# A nanobody against the loops and strands of HspQ

A loop phenylalanine stands out in this site on HspQ, a heat shock protein from Alphaproteobacteria. Other aromatic side chains, a short helix and a strand with backbone available for hydrogen bonding share the surface.

Target sequence: MKTAKFSIGQVVRHRLFPFRGVIFDVDPQFANTDEWYEAIPAAVRPRKDQPFYHLLAENEDTEYIAYVSEQNLLEDESGTPMRHPQLGDLFDRTADGNYAPKSQARH

Starting nanobody: QLQLVESGGGLVQAGGSMRLSCAASGSITNYVMGWHRQAPGKQRELVAAILSDYTDYDDSVKGRFTISRDNTKNTVYLQMNSLKVEDTAVYYCARWNFFSEKYDSYWGQGTQVTVSS

Co-folded model of the target and the binder:
């Protein structure tokens, strides 16, 4: 079992594809369905035995909730504000360009 | 609202070839595009998928079918060679964001492919 590399509120980007997100939850290992997993093309299908992160994610077209393996994430140091509409419900922006959970959002 | 329109289906003799097209009303660049098929009395099954330059195929069609895309035309193709009677089905184009934790997809209306012996 590996310790999670990234934290709730951290901004991350995908190493291969052009999207980024704010982490709002983490699974210690893969916890989605077999159907979801098997819809990933085999050549880019990640290992299940690593942390998977739930992201308030966005690309150039739209915003969504993403589920991404640790092996595919990099820290996003751009400082560019995230646009995701749910972000303000759950987080406040910090001085370093990341996010901190609102205490009220936990309830 | 994204629309997907398949074309190119029809009747073909076994051993023949056919090319399906799927025109999207919006961008396909950052999404998985795929072809599924459903034969009478069977569940819909994934035939081929493409994301960027990564492709994946069902074992029953490897070496015979090729998926490709043209991002500037928002169009996906399925080249089907060495067709068999078993390939007879309605073929559906689909788009999904495989990173999205909800398995949300857009589907076309389907195009019939019939392979005669």
């Amino acid at each position: 079992m590996k310790t999670a590399k990234f934290s709730i509120g951290q901004v991350v980007r995908h190493r291969l594809f052009p999207f980024r997100g704010v982490i709002f939850d983490v699974d210690p290992q893969f916890a989605n369905t077999d159907e979801w997993y098997e819809a990933i093309p085999a050549a880019v299908r990640p290992r299940k035995d690593q942390p998977f992160y739930h992201l308030l994610a966005e690309n150039e077209d739209t915003e969504y909730i993403a589920y991404v393996s640790e092996q595919n994430l990099l820290e996003d140091e751009s400082g560019t504000p995230m646009r995701h509409p749910q972000l303000g419900d759950l987080f406040d922006r910090t001085a370093d360009g990341n996010y901190a959970p609102k205490s009220q959002a936990r309830h | 609202q994204l629309q997907l329109v398949e074309s190119g289906g029809g009747l073909v003799q076994a051993g023949g070839s056919m090319r399906l097209s799927c025109a999207a009303s919006g961008s396909i660049t950052n999404y998985v595009m795929g072809w599924h098929r459903q034969a009478p009395g069977k569940q819909r099954e994934l035939v081929a998928a493409i994301l960027s330059d990564y492709t994946d195929y069902d074992d029953s069609v490897k070496g015979r079918f090729t998926i490709s895309r043209d991002n500037t035309k928002n169009t996906v193709y399925l080249q089907m060679n060495s067709l068999k009677v078993e390939d007879t089905a309605v073929y559906y184009c689909a788009r999904w964001n495989f990173f999205s934790e909800k398995y949300d997809s857009y589907w076309g209306q389907g195009t019939q492919v019939t392979v005669s012996s």

All structures and outcomes here are computed predictions, untested by experiment. Numbering runs sequentially along each chain rather than following an antibody scheme.

That phenylalanine, target F17, initially meets binder L51 and Y54 from the CDR2 loop and F99 from CDR3. Each candidate edits the best design so far and is compared with it.

## CDR3 and its neighbouring loops

What happens with S100→L and E101→H in CDR3?

Result: The pair is expected to reduce affinity. Binder L100 adds packing on target Y64, while binder N97 loses it. Histidine keeps the backbone pairing with target I65 but trades glutamate's hydrogen bond to target H54 for packing. Either edit could be responsible.

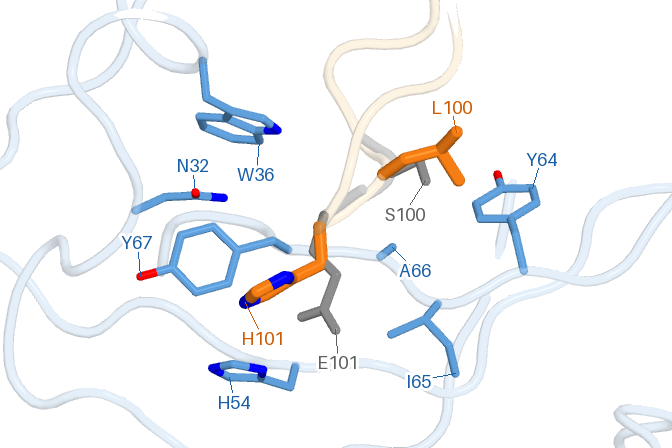
S100→L and E101→H, with old side chains gray, new ones orange, and target residues including H54 and Y64 blue. In every panel, a dashed line is a polar contact in that particular model; the text follows the consensus of the predictions, so the two can differ.

How about D56→S in CDR2 together with E101→P?

Result: Predicted affinity falls. Binder D56 originally rests on target P41 and hydrogen-bonds to the backbone of target A42. No reliable pose emerges after the edits, though proline's missing amide hydrogen could disrupt pairing with target I65.

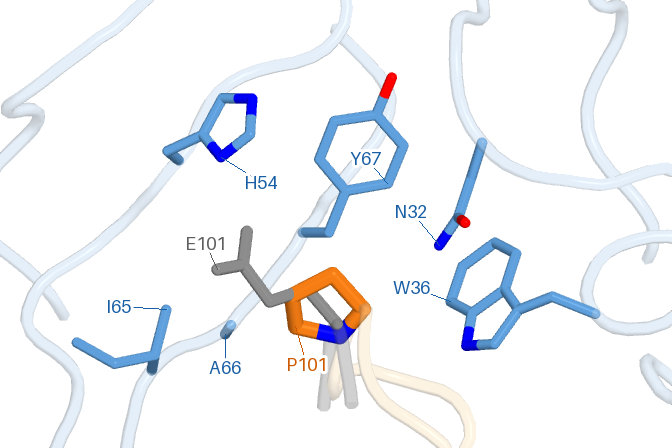
E101→P beside target H54, I65 and Y67.

Does S27→N in CDR1 make a difference?

Result: Expected affinity is about the same. Asparagine packs against target D61, which serine only grazes, but the closer contact brings no clear benefit and is not kept.

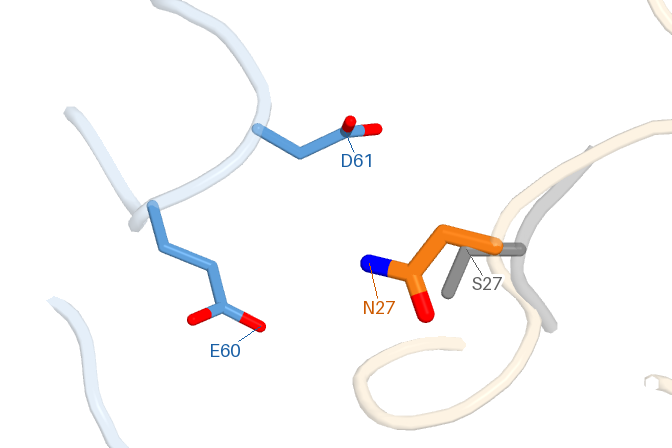
S27→N near target E60 and D61.

What follows from combining D56→G with F99→V?

Result: This candidate is expected to reduce affinity. Binder F99 lies against target H14, F17 and F19, an aromatic patch that valine may be too short to cover. With two edits and no dependable pose, the cause stays open.

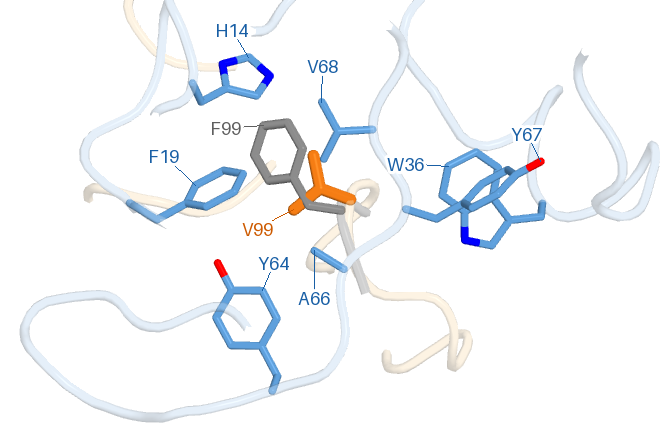
F99→V with target H14, F19 and Y67.

And Y54→V alone, in CDR2?

Result: Modelled affinity is essentially unchanged. Tyrosine packs against target F17, A43 and V44, whereas valine merely brushes P41, A43 and V44. The ring seems dispensable here, though the design retains it.

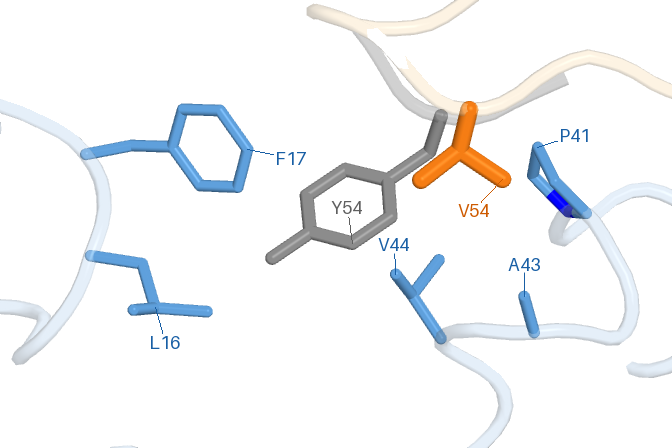
Y54→V among target F17, P41, A43 and V44.

Where do S100→I and E101→S lead?

Result: Affinity is expected to drop, so the starting design remains the best so far. Serine may not reach target H54 as glutamate does, but the complex is too uncertain to show the new contacts.

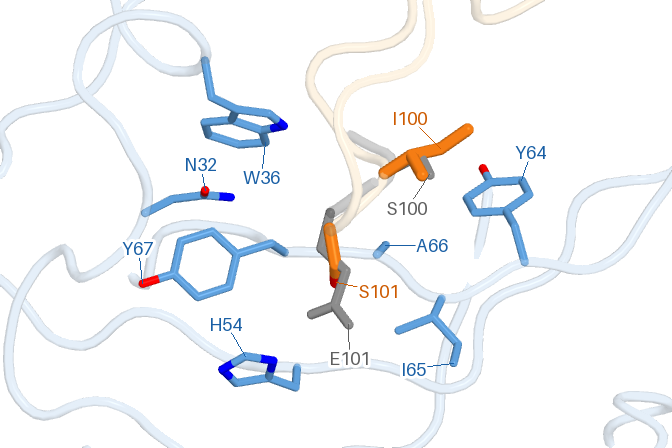
S100→I and E101→S near target W36, H54 and Y64.

## Around the target's I40

What would you expect from F98→P in CDR3?

Result: It is expected to enhance affinity greatly and is carried forward. Proline contacts target I40 just as phenylalanine does, and binder N30 gains a hydrogen bond to target E60. These contacts hardly explain so large a gain; removing bulk may let the loop settle better.

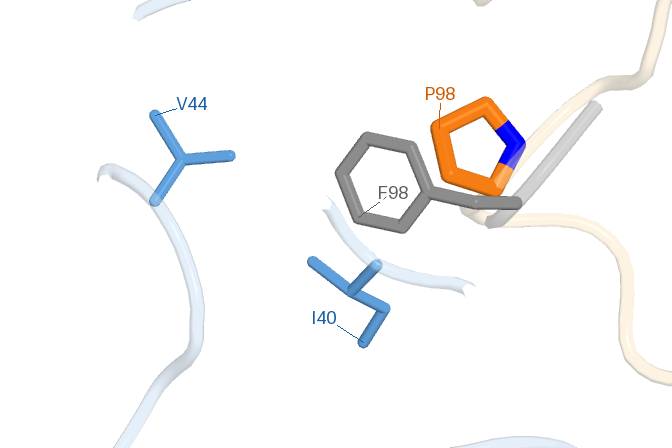
F98→P beside target I40 and V44.

What if that proline changes again, P98→A, alongside S52→N in CDR2?

Result: The pair is expected to enhance affinity further, and both edits stay. Alanine only skims target W36 and I40, while binder position 52 remains at the fringe of target F17. Binder L51 gains target P41, and binder E101 gains target N32 and Y67, although the bond to target E60 and binder Y54's contact with target A43 disappear. Neither edit can be credited alone, but proline's rigidity appears unnecessary.

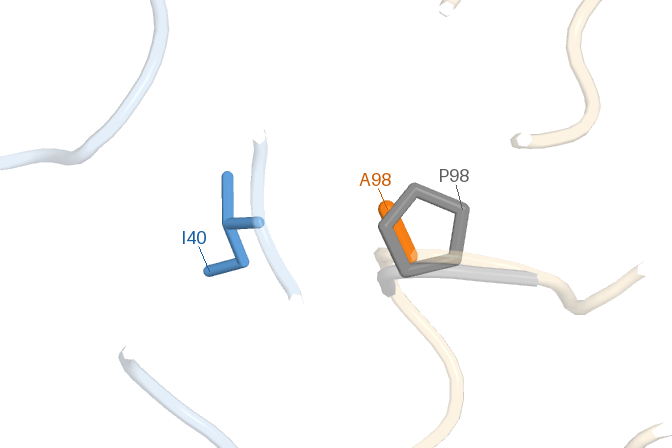
P98→A next to target I40.

## The aromatic patch and the strand

How does the design respond to F99→P with E101→F?

Result: Expected affinity falls sharply. Proline keeps target F17 and F19 but loses H14. Phenylalanine packs against target H54, yet its ring cannot supply glutamate's hydrogen bond. Both backbone pairings with the strand survive, suggesting that they are not enough by themselves.

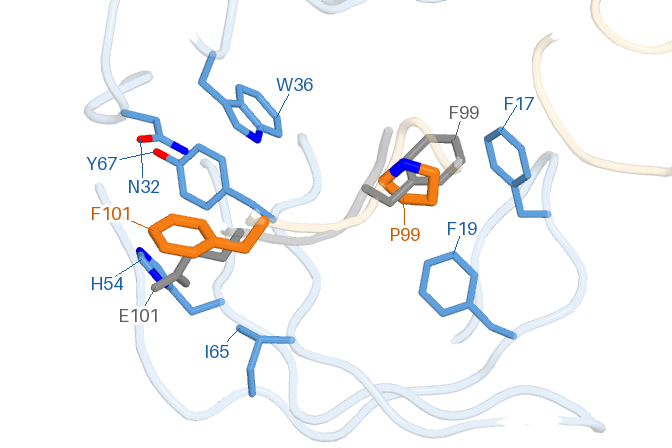
F99→P and E101→F with target F17, F19, H54 and Y67.

What does a ring do in CDR2, through L51→Y?

Result: This single edit is expected to reduce affinity greatly. Leucine bridges target F17 and P41, whereas tyrosine holds only F17. CDR1 contacts also shift, with binder N30 losing target P18 and binder V32 losing P41. The larger side chain may displace the binder, and new contacts around target D61 do not compensate.

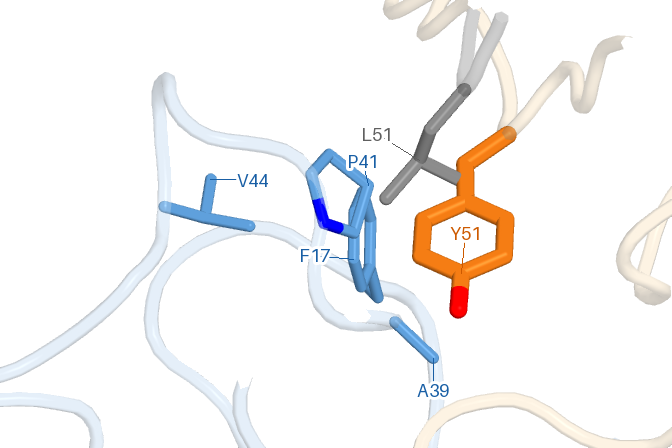
L51→Y among target F17, A39, P41 and V44.

Suppose two side chains shrink, with L51→V and F99→L?

Result: A large loss of affinity is predicted. Valine also gives up target P41. Leucine still touches target H14, F17 and F19, though it may fit them less well than a flat ring does. The two effects cannot be separated.

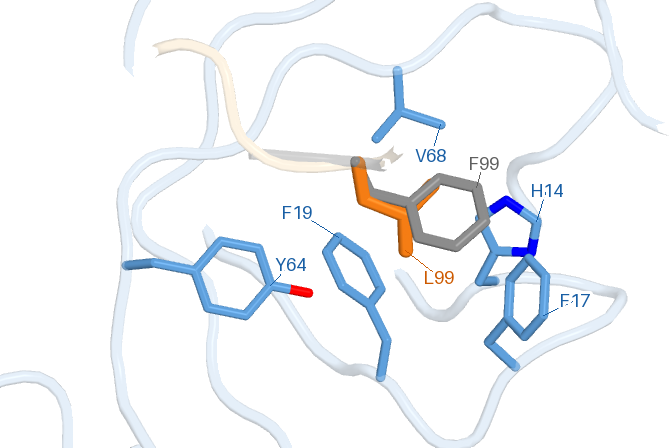
F99→L against target H14, F17 and F19.

How do the chemically similar replacements S100→T and E101→D fare?

Result: Together they are expected to reduce affinity substantially. Threonine adds packing on target Y64. Aspartate keeps the charge but is one carbon shorter and loses target H54 and Y67, so reach may matter. Binder L51 also slips off target P41.

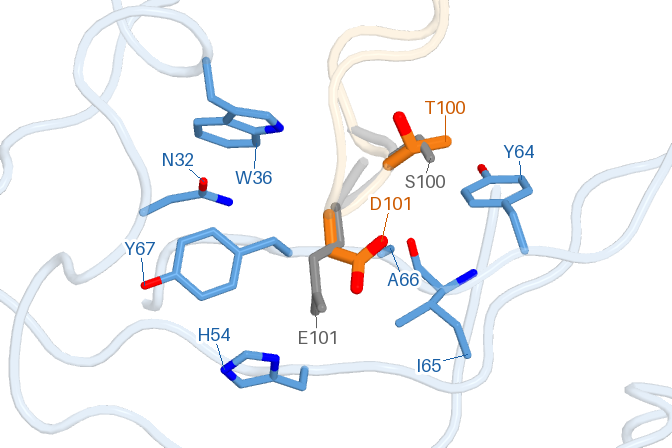
S100→T and E101→D near target H54, Y64 and I65.

What about pairing F99→P with E101→Y?

Result: Modelled affinity is far lower. Proline again misses target H14, and tyrosine, despite its hydroxyl, rests on target H54 without hydrogen-bonding to it. Binder Y31 and W96 also lose their hydrogen bonds to target D61 and A39, respectively.

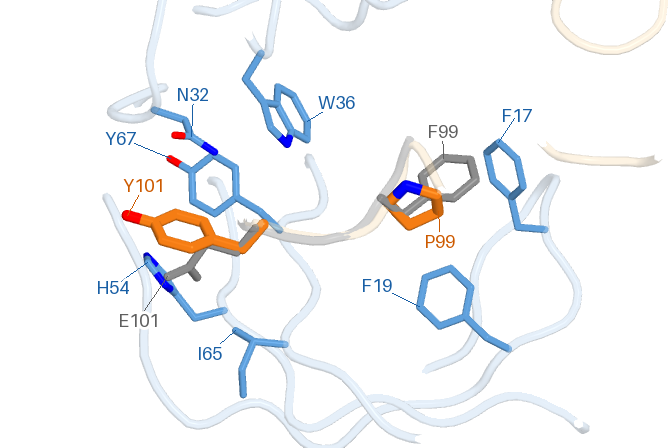
F99→P and E101→Y with target F17, F19, H54 and I65.

What does S100→L do on its own?

Result: It is expected to reduce affinity steeply. The backbone hydrogen bond to target W36 persists and leucine reaches target Y64, but binder N97 loses Y64 and binder Y31 loses its bond to target D61. Extra bulk here probably crowds the loop, costing more than the added contact returns.

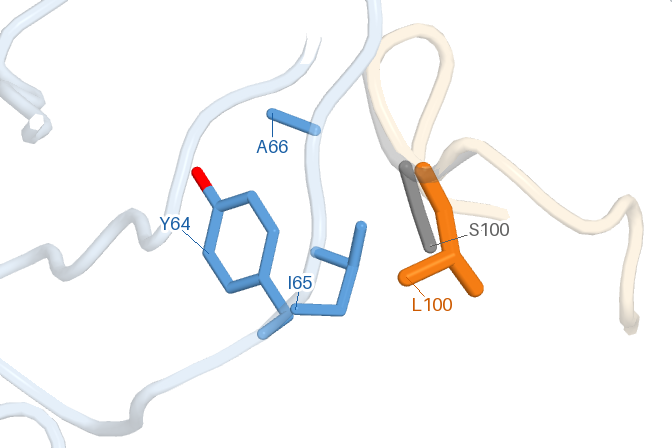
S100→L beside target Y64, I65 and A66.

And prolines in two loops, Y54→P and F99→P?

Result: Predicted affinity drops heavily, leaving the design with N52 and A98 as the best so far. Both replaced rings contact target F17, and proline could also distort the loops, but there is no trustworthy pose to confirm either explanation.

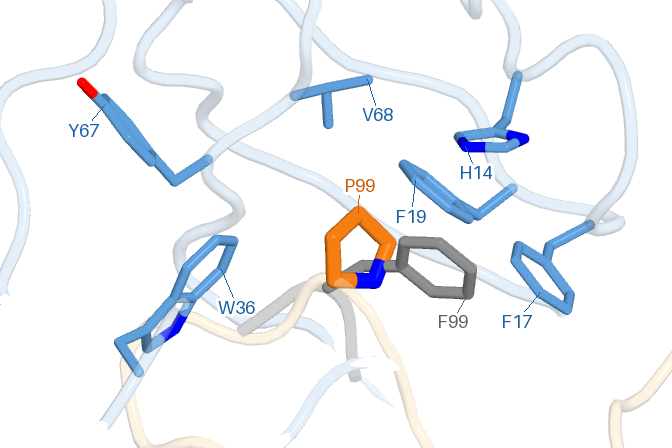
F99→P among target H14, F17, F19 and Y67.

## The base of CDR3

What comes of S105→P?

Result: It is expected to enhance affinity and is kept. Neither residue makes lasting contact with the target. Binder Y103 gains packing on target E35, while binder V32 and E101 lose packing on target P41 and Y67, respectively. The contacts offer no clear explanation; proline may act indirectly by restraining CDR3.

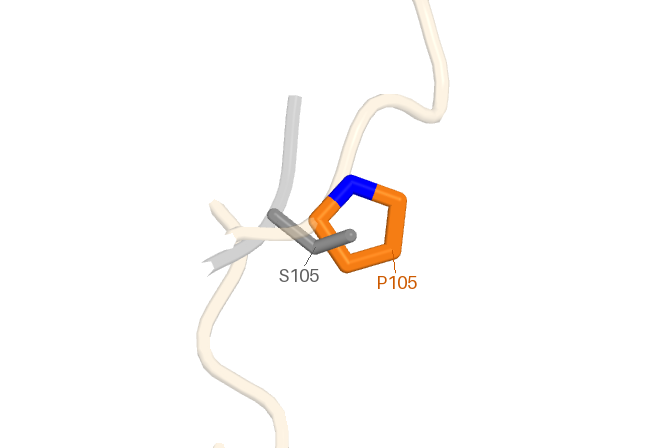
S105→P, with no target residue close enough to draw.

## The whole interface

The best design overall carries S52→N, F98→A and S105→P. Its interface is confidently modelled, and its expected affinity is far above that of the start.

Final sequence: QLQLVESGGGLVQAGGSMRLSCAASGSITNYVMGWHRQAPGKQRELVAAILNDYTDYDDSVKGRFTISRDNTKNTVYLQMNSLKVEDTAVYYCARWNAFSEKYDPYWGQGTQVTVSS

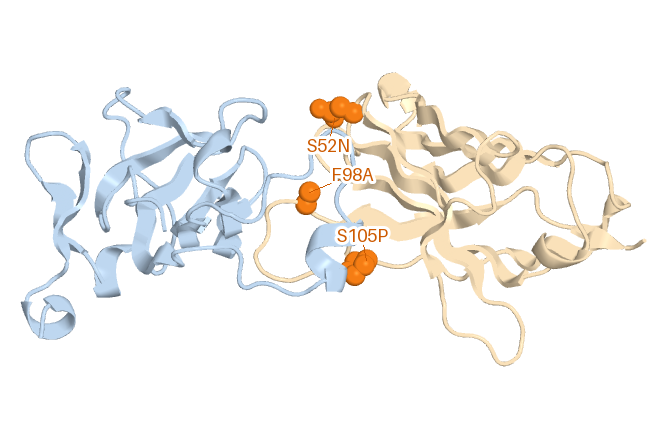
The final complex, with the target pale blue, the binder pale orange, and side chains that differ from the start as orange spheres.

So what does HspQ want from a binder? The predictions favor leucine at binder position 51 to span target F17 and P41, and a small serine at 100. They also favor keeping binder F99 on the aromatic patch and E101 within hydrogen-bonding reach of target H54, both paired by backbone with the strand. Binder D56 supplies a hydrogen bond to target A42 and a salt bridge to target R45. Support for these three residues comes only from paired edits.

Within CDR3, the predictions prefer a compact residue at 98 and proline at 105, with Y103 lying against the target helix. Binder positions 27 and 54 tolerate asparagine and valine, respectively. The edits to avoid are tyrosine at 51, added bulk at 100, and combinations that give up the ring at 99 or the glutamate at 101.